Client: Which surface of the target does this nanobody cover? The target is hydroxysteroid dehydrogenase-like protein 2 from Bacteroidota, possibly just one domain of it.

Target sequence: MNVREFLMDLPSKISPEAIEGKESLFHFLISGEEGGNFTARIKDGKAEVIEGLEDEPKCVIKTSDSVFSKILSGKQNPQMAVFTGKLKISNLSEMMKFAKVLGLM

Starting nanobody: QVQLQESGGGLVQAGGSLRLSCAASGYPLSTDNHAWYRQAPGKEREFVAAISTDGDTEYADSVKGRFTISRDNAKNTVYLQMNSLKPEDTAVYYCAAMNTLRGGLYMYWGQGTQVTVSS

Predicted starting complex, target first:
Amino acid sequence: MNVREFLMDLPSKISPEAIEGKESLFHFLISGEEGGNFTARIKDGKAEVIEGLEDEPKCVIKTSDSVFSKILSGKQNPQMAVFTGKLKISNLSEMMKFAKVLGLM
Amino acid sequence: QVQLQESGGGLVQAGGSLRLSCAASGYPLSTDNHAWYRQAPGKEREFVAAISTDGDTEYADSVKGRFTISRDNAKNTVYLQMNSLKPEDTAVYYCAAMNTLRGGLYMYWGQGTQVTVSS
Repeated sequence: MNVREFLMDLPSKISPEAIEGKESLFHFLISGEEGGNFTARIKDGKAEVIEGLEDEPKCVIKTSDSVFSKILSGKQNPQMAVFTGKLKISNLSEMMKFAKVLGLM
Repeated sequence: QVQLQESGGGLVQAGGSLRLSCAASGYPLSTDNHAWYRQAPGKEREFVAAISTDGDTEYADSVKGRFTISRDNAKNTVYLQMNSLKPEDTAVYYCAAMNTLRGGLYMYWGQGTQVTVSS
């Protein structure tokens, strides 16, 4: 699973119903050779993801490319990753509003 | 709602043992993943041990082989058995739980219990 491709393609997979009436902004800081820094913006029934860190995030998600890939493929329990520090989430309540949309459920 | 209460802390000499308890109320422990964290004065809270709903465990490298996390679902209690204690284990120990039954990830924290290891 390529983490960059997953994140950059994420807006095309999100149903408008899942984000209707919601607004948020996320930074993804993904370490490793196949990682990168990404901004995910949700506003006006639309999602967009860009490379780089823009604006003020409501939540910062920090992990490695390998851990994120394993979570997406079901090989890593995301809650255990949070406990062990392999997945860092700066605002858990904000992340929970969008957990399914972000692939973390 | 989940409430967590730690107990069993205290003063112990280096090389000794303590068992911490984390009593949960509000939901069965069998539905949650659980962890222990600790925070020494002037330091950030750090991970110690975790146990998943399936019974898989993880430990910080600094405690592997000395600490054991376990739970008793009938008593709704999570335990941390701490053996071969060192002065650097001195900290406030916190129990945490993460519940997914309500359609999401919810993190709950206890109030903490002090462990002091004297040399």

Consultant: It covers a mostly helical, largely hydrophobic patch that includes the target's Q79, M80, V82, F83, T84 and M96. All three CDR loops take part, along with the binder's framework residues Y37 and F47. Numbering is sequential along each chain, with no antibody scheme. Each effect reflects how a structure prediction rates the interface, so structures and outcomes alike are computed, not measured.

Client: What does M107->L do in the binder's CDR3?

Consultant: It is predicted to leave binding about the same. Methionine rests against the target's F83, and leucine, a hydrophobic residue of similar size, does likewise. The starting design stays in place.

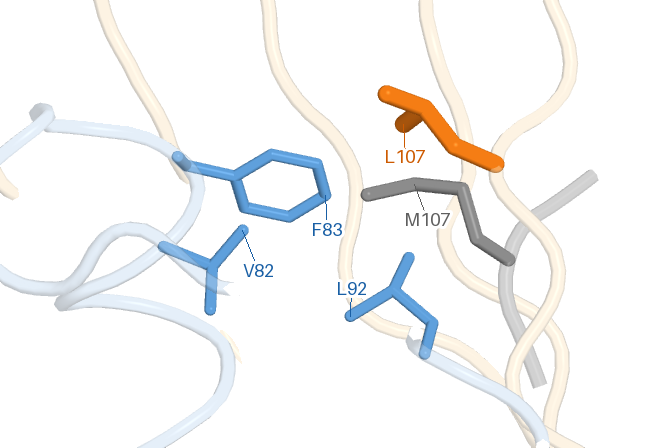
M107->L is shown with the old side chain in gray, the new one in orange, and target residues V82, F83 and L92 in blue. Dashes in these pictures mark polar contacts in a single prediction; the text counts only contacts that most of the models share.

Client: And G104->E, in the same loop?

Consultant: This change is predicted to improve binding, and the mutant becomes the best design so far. Glycine only grazes the target's M96 and M105, and glutamate makes no consistent contact, so the contacts do not explain the gain.

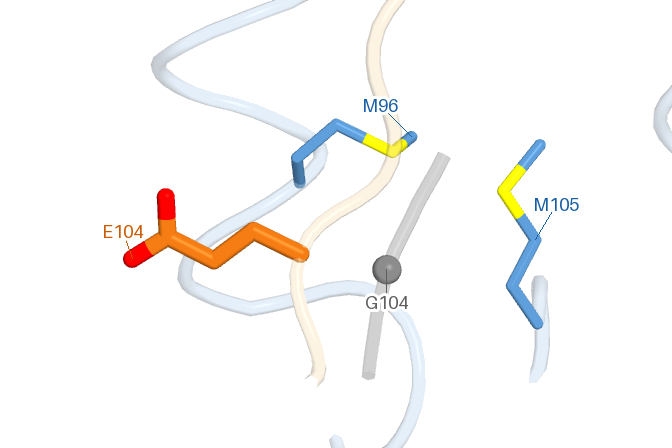
G104->E is shown near target residues M96 and M105.

Client: With E104 kept, what about M98->T?

Consultant: It is predicted to impair binding severely, so it is dropped. The binder's M98 lies against the target's Q79, V82 and F83, whereas the mutant cannot be placed reliably on the target. Threonine is probably too short and polar to fill that space.

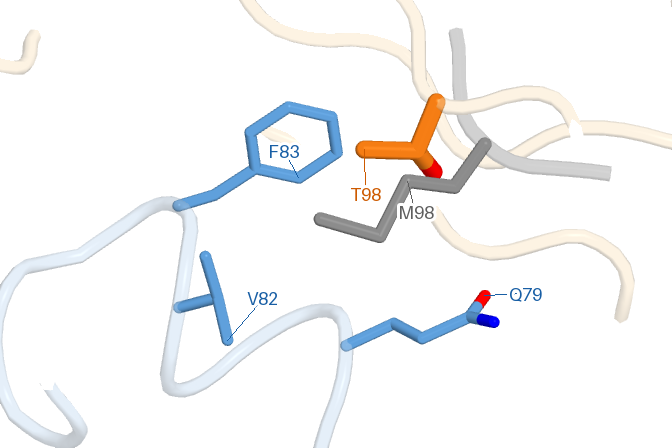
M98->T is shown with target residues Q79, V82 and F83.

Client: What happens to M107->L when E104 is present?

Consultant: Here it is predicted to improve binding, and it joins E104 in the best design so far. In this background, methionine touches the target's F83 and L92, while leucine touches L92 and M96. The binder's N33 also gives up its contact with target F83 and gains a hydrogen bond to target N77. The value of leucine seems to depend on how the rest of CDR3 positions it.

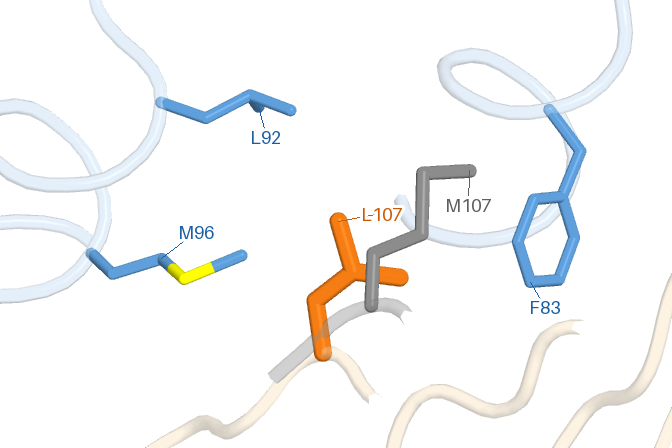
M107->L is shown with target residues F83, L92 and M96.

Client: How does M98->Y fare on that design?

Consultant: Tyrosine is predicted to impair binding greatly, and methionine stays. The packing against the target's Q79, V82 and F83 gives way to an uncertain binding arrangement. The rigid side chain may reach too far, or its hydroxyl may be buried without a partner.

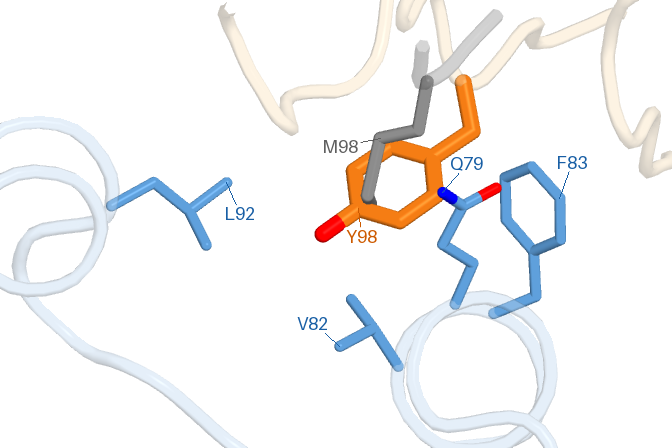
M98->Y is shown with target residues Q79, V82, F83 and L92.

Client: And next door, N99->V?

Consultant: Predicted binding is essentially unchanged, and the change is not kept. Asparagine just brushes the target's Q79, and valine has no lasting contact. Binder N33 loses its hydrogen bond to target N77, and binder T100 loses contact with target M105, which suggests that neither interaction is essential.

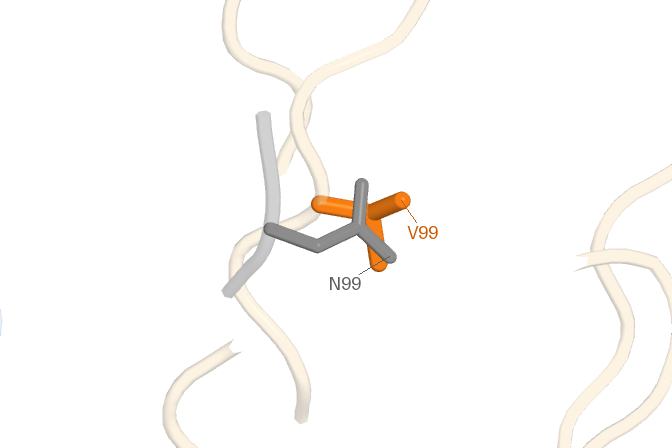
N99->V is shown with no target residue close enough to be drawn.

Client: What about the combination A35->V/S52->Y/A96->Y?

Consultant: Together they are predicted to impair binding sharply, and none is kept. Beforehand, binder A35 sits against target F83, binder S52 against target M80, and binder A96 at the edge of target F83. The mutant has no dependable placement. Crowding is plausible, since all three side chains grow, but no single change can be blamed.

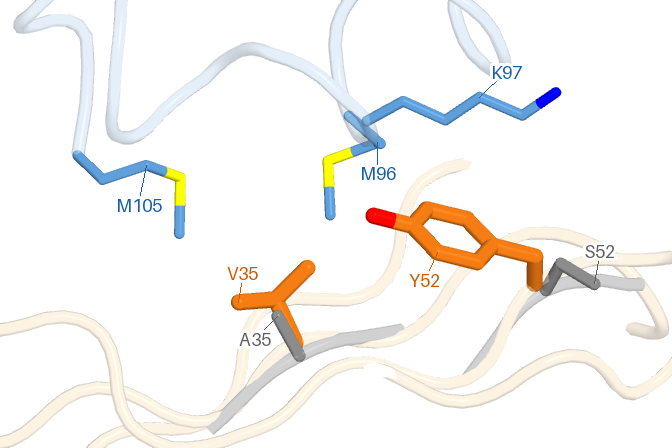
S52->Y and A35->V are shown with target residues M96, K97 and M105, with the old binder laid onto the new pose.

Client: And S52->R/A96->S/G103->S?

Consultant: This mutant is also predicted to impair binding severely and is set aside. It alters the serine lying against target M80 and two residues that skim target F83 and M105, leaving no trustworthy complex. A long, charged arginine may suit that methionine poorly, or losing glycine may restrict CDR3, but these effects cannot be separated.

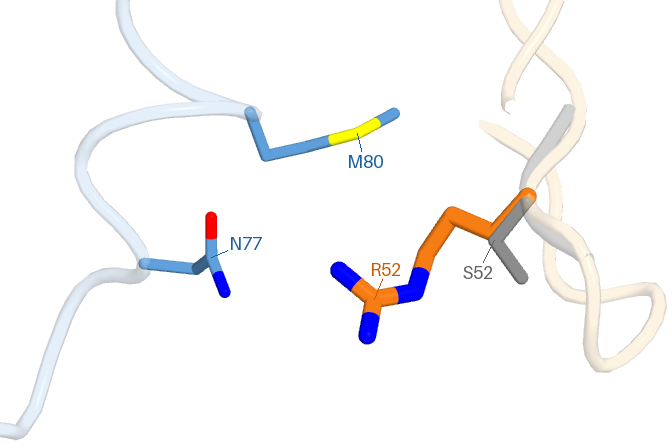
S52->R is shown with target residues N77 and M80, with the old binder laid onto the new pose.

Client: What does T100->Q do?

Consultant: It is predicted to impair binding, so threonine stays. Both side chains touch the target's M105, but binder N33 loses its hydrogen bond to target N77, and binder L107 loses contact with target M96. The longer glutamine may shift the loop enough to disturb packing elsewhere.

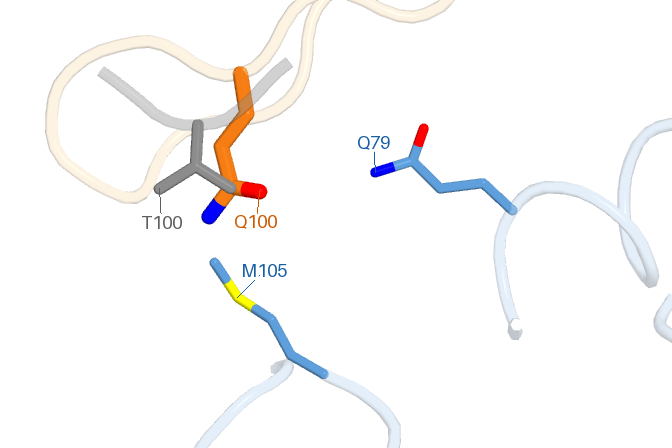
T100->Q is shown with target residues Q79 and M105.

Client: Over in CDR1, how does N33->T turn out?

Consultant: Threonine is predicted to impair binding and is not adopted. Asparagine hydrogen bonds to the target's N77 and Q79. Threonine keeps only the Q79 bond, while adding contacts with target M80 and F83. Around that F83, the binder's A96 and L107 gain contact and A50 loses it. The extra packing apparently fails to make up for the lost amide and the rearrangement.

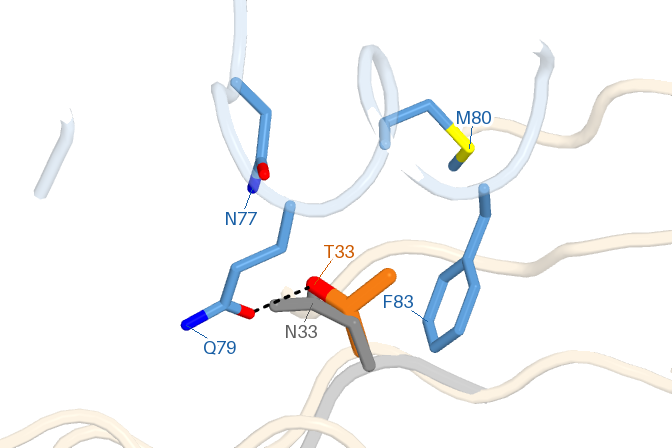
N33->T is shown with target residues N77, Q79, M80 and F83.

Client: What about S52->D in CDR2?

Consultant: That change is predicted to impair binding, and serine remains. Either residue lies against the target's M80, so the contacts alone give no explanation. One possibility is the cost of stripping water from a charged carboxylate beside a hydrophobic side chain.

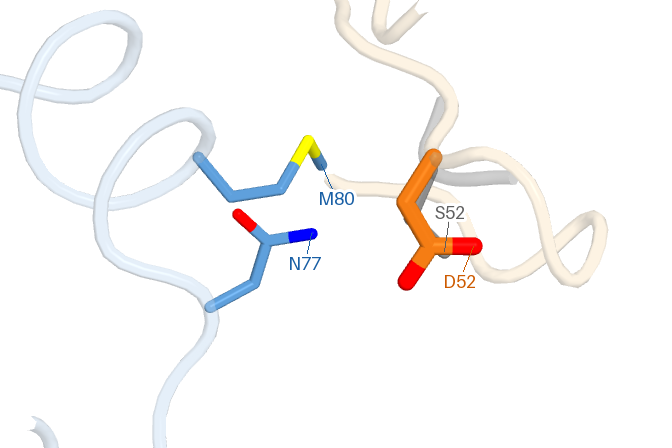
S52->D is shown with target residues N77 and M80.

Client: And its neighbor, I51->L?

Consultant: No real difference in binding is predicted, so isoleucine stays. Both isomers make only glancing contact with the target's M80, which fits a conservative swap at the margin of the interface.

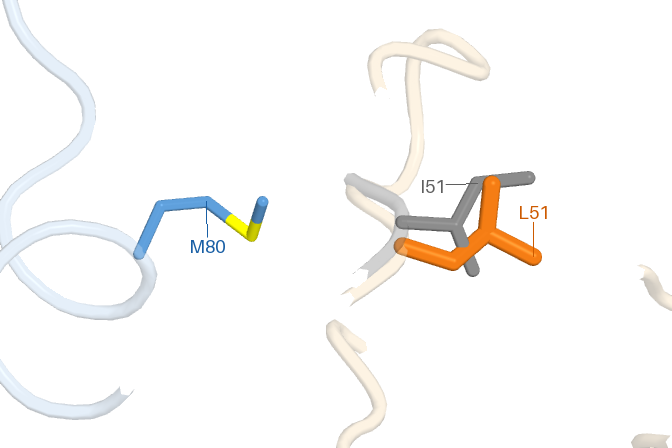
I51->L is shown with target residue M80.

Client: How about D32->A/M98->F/N99->V?

Consultant: This mutant is predicted to improve binding greatly, and all three changes enter the best design so far. The binder's F98 keeps methionine's contacts with target Q79, V82 and F83 and also reaches target M96 and M105. Binder position 32 has no stable contact before or after, and position 99 loses its faint touch on target Q79. Binder N33 shifts its packing from target Q79 to M80 and loses its bond to N77, while binder T100 loses target M105.

Phenylalanine plausibly bridges the hydrophobic patch without tyrosine's hydroxyl to accommodate. Still, although N99->V alone looks neutral, no mutant isolates F98 or A32, so the credit belongs to the trio.

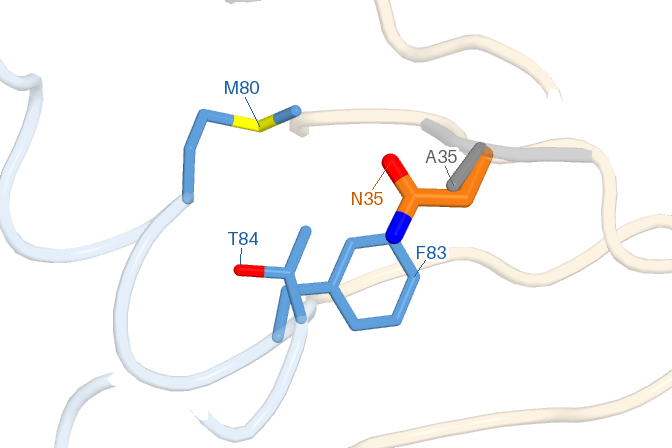
A35->N is shown with target residues M80, F83 and T84.

Client: What does S52->T/F98->L/L107->W do to that design?

Consultant: The combination is predicted to impair binding.Client: Before the details of that one, what about A35->N, which comes just before D32->A/M98->F/N99->V in the series?

Consultant: Against the best design so far at that point, which carries only G104->E/M107->L, it is predicted to impair binding severely and is not kept. Alanine sits against the target's F83, while the asparagine mutant has no reliable placement. A larger, polar side chain probably fits poorly beside that ring. The trio therefore builds on a design that retains A35.

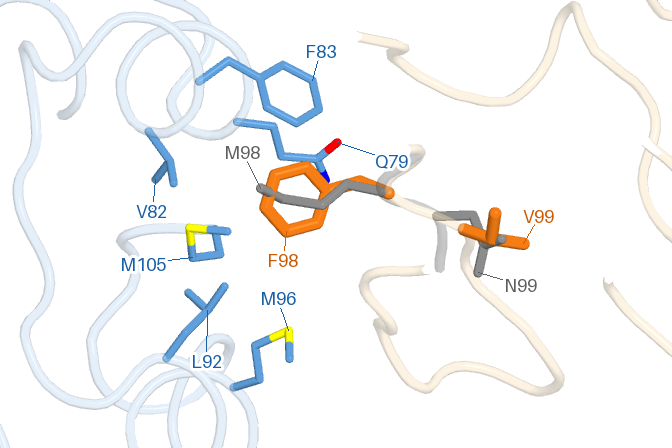
M98->F and N99->V are shown with target residues Q79, V82, F83, L92, M96 and M105.

Client: And the contacts in S52->T/F98->L/L107->W?

Consultant: Binder L98 keeps target Q79 and F83 but loses V82, M96 and M105. Binder T52 only skims target N77 and M80, W107 trades target L92 for V82 and F83, and binder N33 moves from target M80 to F83. Thinner coverage of the patch may explain the predicted loss, though the changes cannot be separated. None is kept.

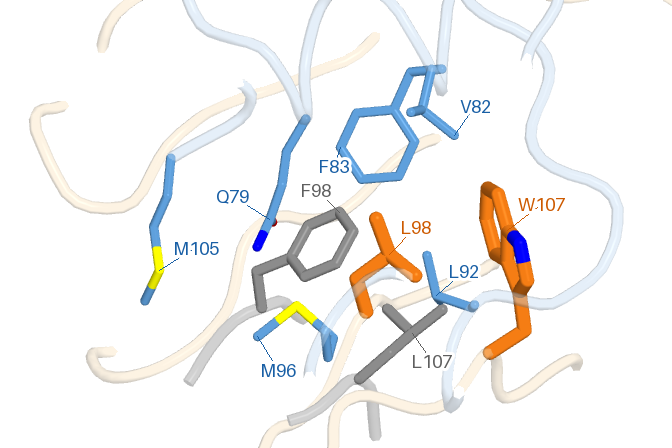
F98->L and L107->W are shown with target residues Q79, V82, F83, L92, M96 and M105.

Client: What about S52->V alone?

Consultant: Valine is predicted to impair binding, so serine stays. Both touch target M80, but binder N33 again moves from target M80 to F83. Since aspartate also fares worse, the site may simply prefer serine's small size.

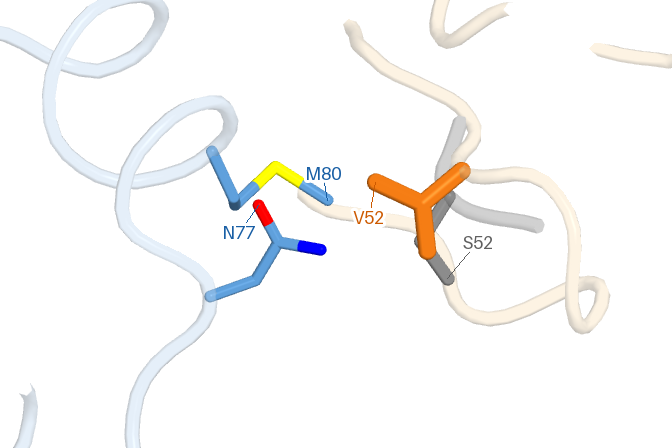
S52->V is shown with target residues N77 and M80.

Client: And N33->Y/A35->W/A50->W?

Consultant: These are predicted to impair binding drastically and are dropped. The original residues supply a hydrogen bond to target Q79 and packing against M80 and F83, whereas the mutant's position is uncertain. Three large rings probably fill space that the target needs.

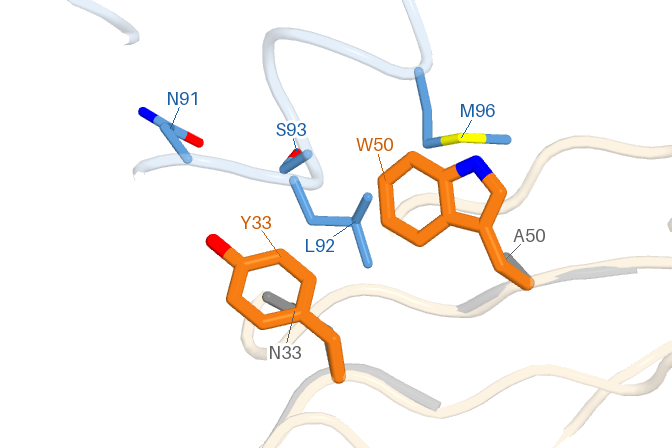
N33->Y and A50->W are shown with target residues N91, L92, S93 and M96, with the old binder laid onto the new pose.

Client: How does F98->Y/Y106->L/L107->T fare?

Consultant: It is predicted to impair binding severely and is set aside. Beforehand, binder F98 spans the patch, Y106 brushes target M96, and L107 rests on target L92. Afterward, no credible complex emerges. This fits the earlier result for tyrosine at 98, but the other changes may contribute.

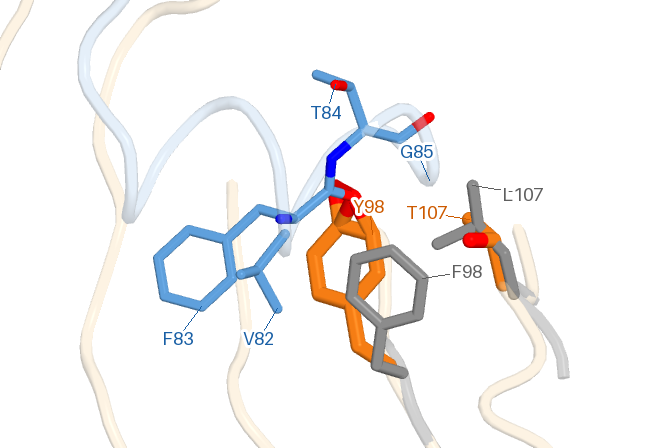
F98->Y and L107->T are shown with target residues V82, F83, T84 and G85, with the old binder laid onto the new pose.

Client: Which design is best overall?

Consultant: The one carrying D32->A/M98->F/N99->V/G104->E/M107->L, which has a confidently modelled interface and is predicted to bind far better than the start.

Its sequence: QVQLQESGGGLVQAGGSLRLSCAASGYPLSTANHAWYRQAPGKEREFVAAISTDGDTEYADSVKGRFTISRDNAKNTVYLQMNSLKPEDTAVYYCAAFVTLRGELYLYWGQGTQVTVSS

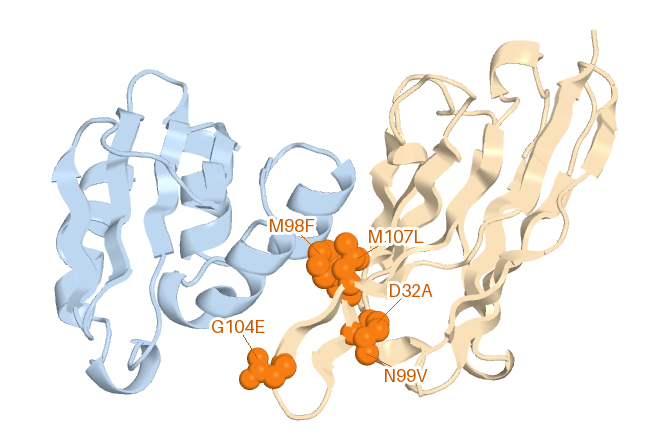
The final complex is shown with the target in pale blue, the binder in pale orange, and side chains that differ from the start as orange spheres.

Client: So what does this target want from a binder?

Consultant: The predictions favor a cradle for the target's F83: small alanines at binder positions 35 and 50, with aromatic F47 and Y37, the latter hydrogen bonding to the F83 backbone. They favor binder N33 for its bond to target Q79, and a small serine at 52 beside target M80, while binder E58 covers target M80 and T84. In CDR3, they favor hydrophobic F98, in company with A32 and V99, and leucines at 105 and 107, with E104 helping for reasons the contacts leave unclear. They argue against threonine or tyrosine at 98, glutamine at 100, threonine at 33, and added bulk at 35 or 52.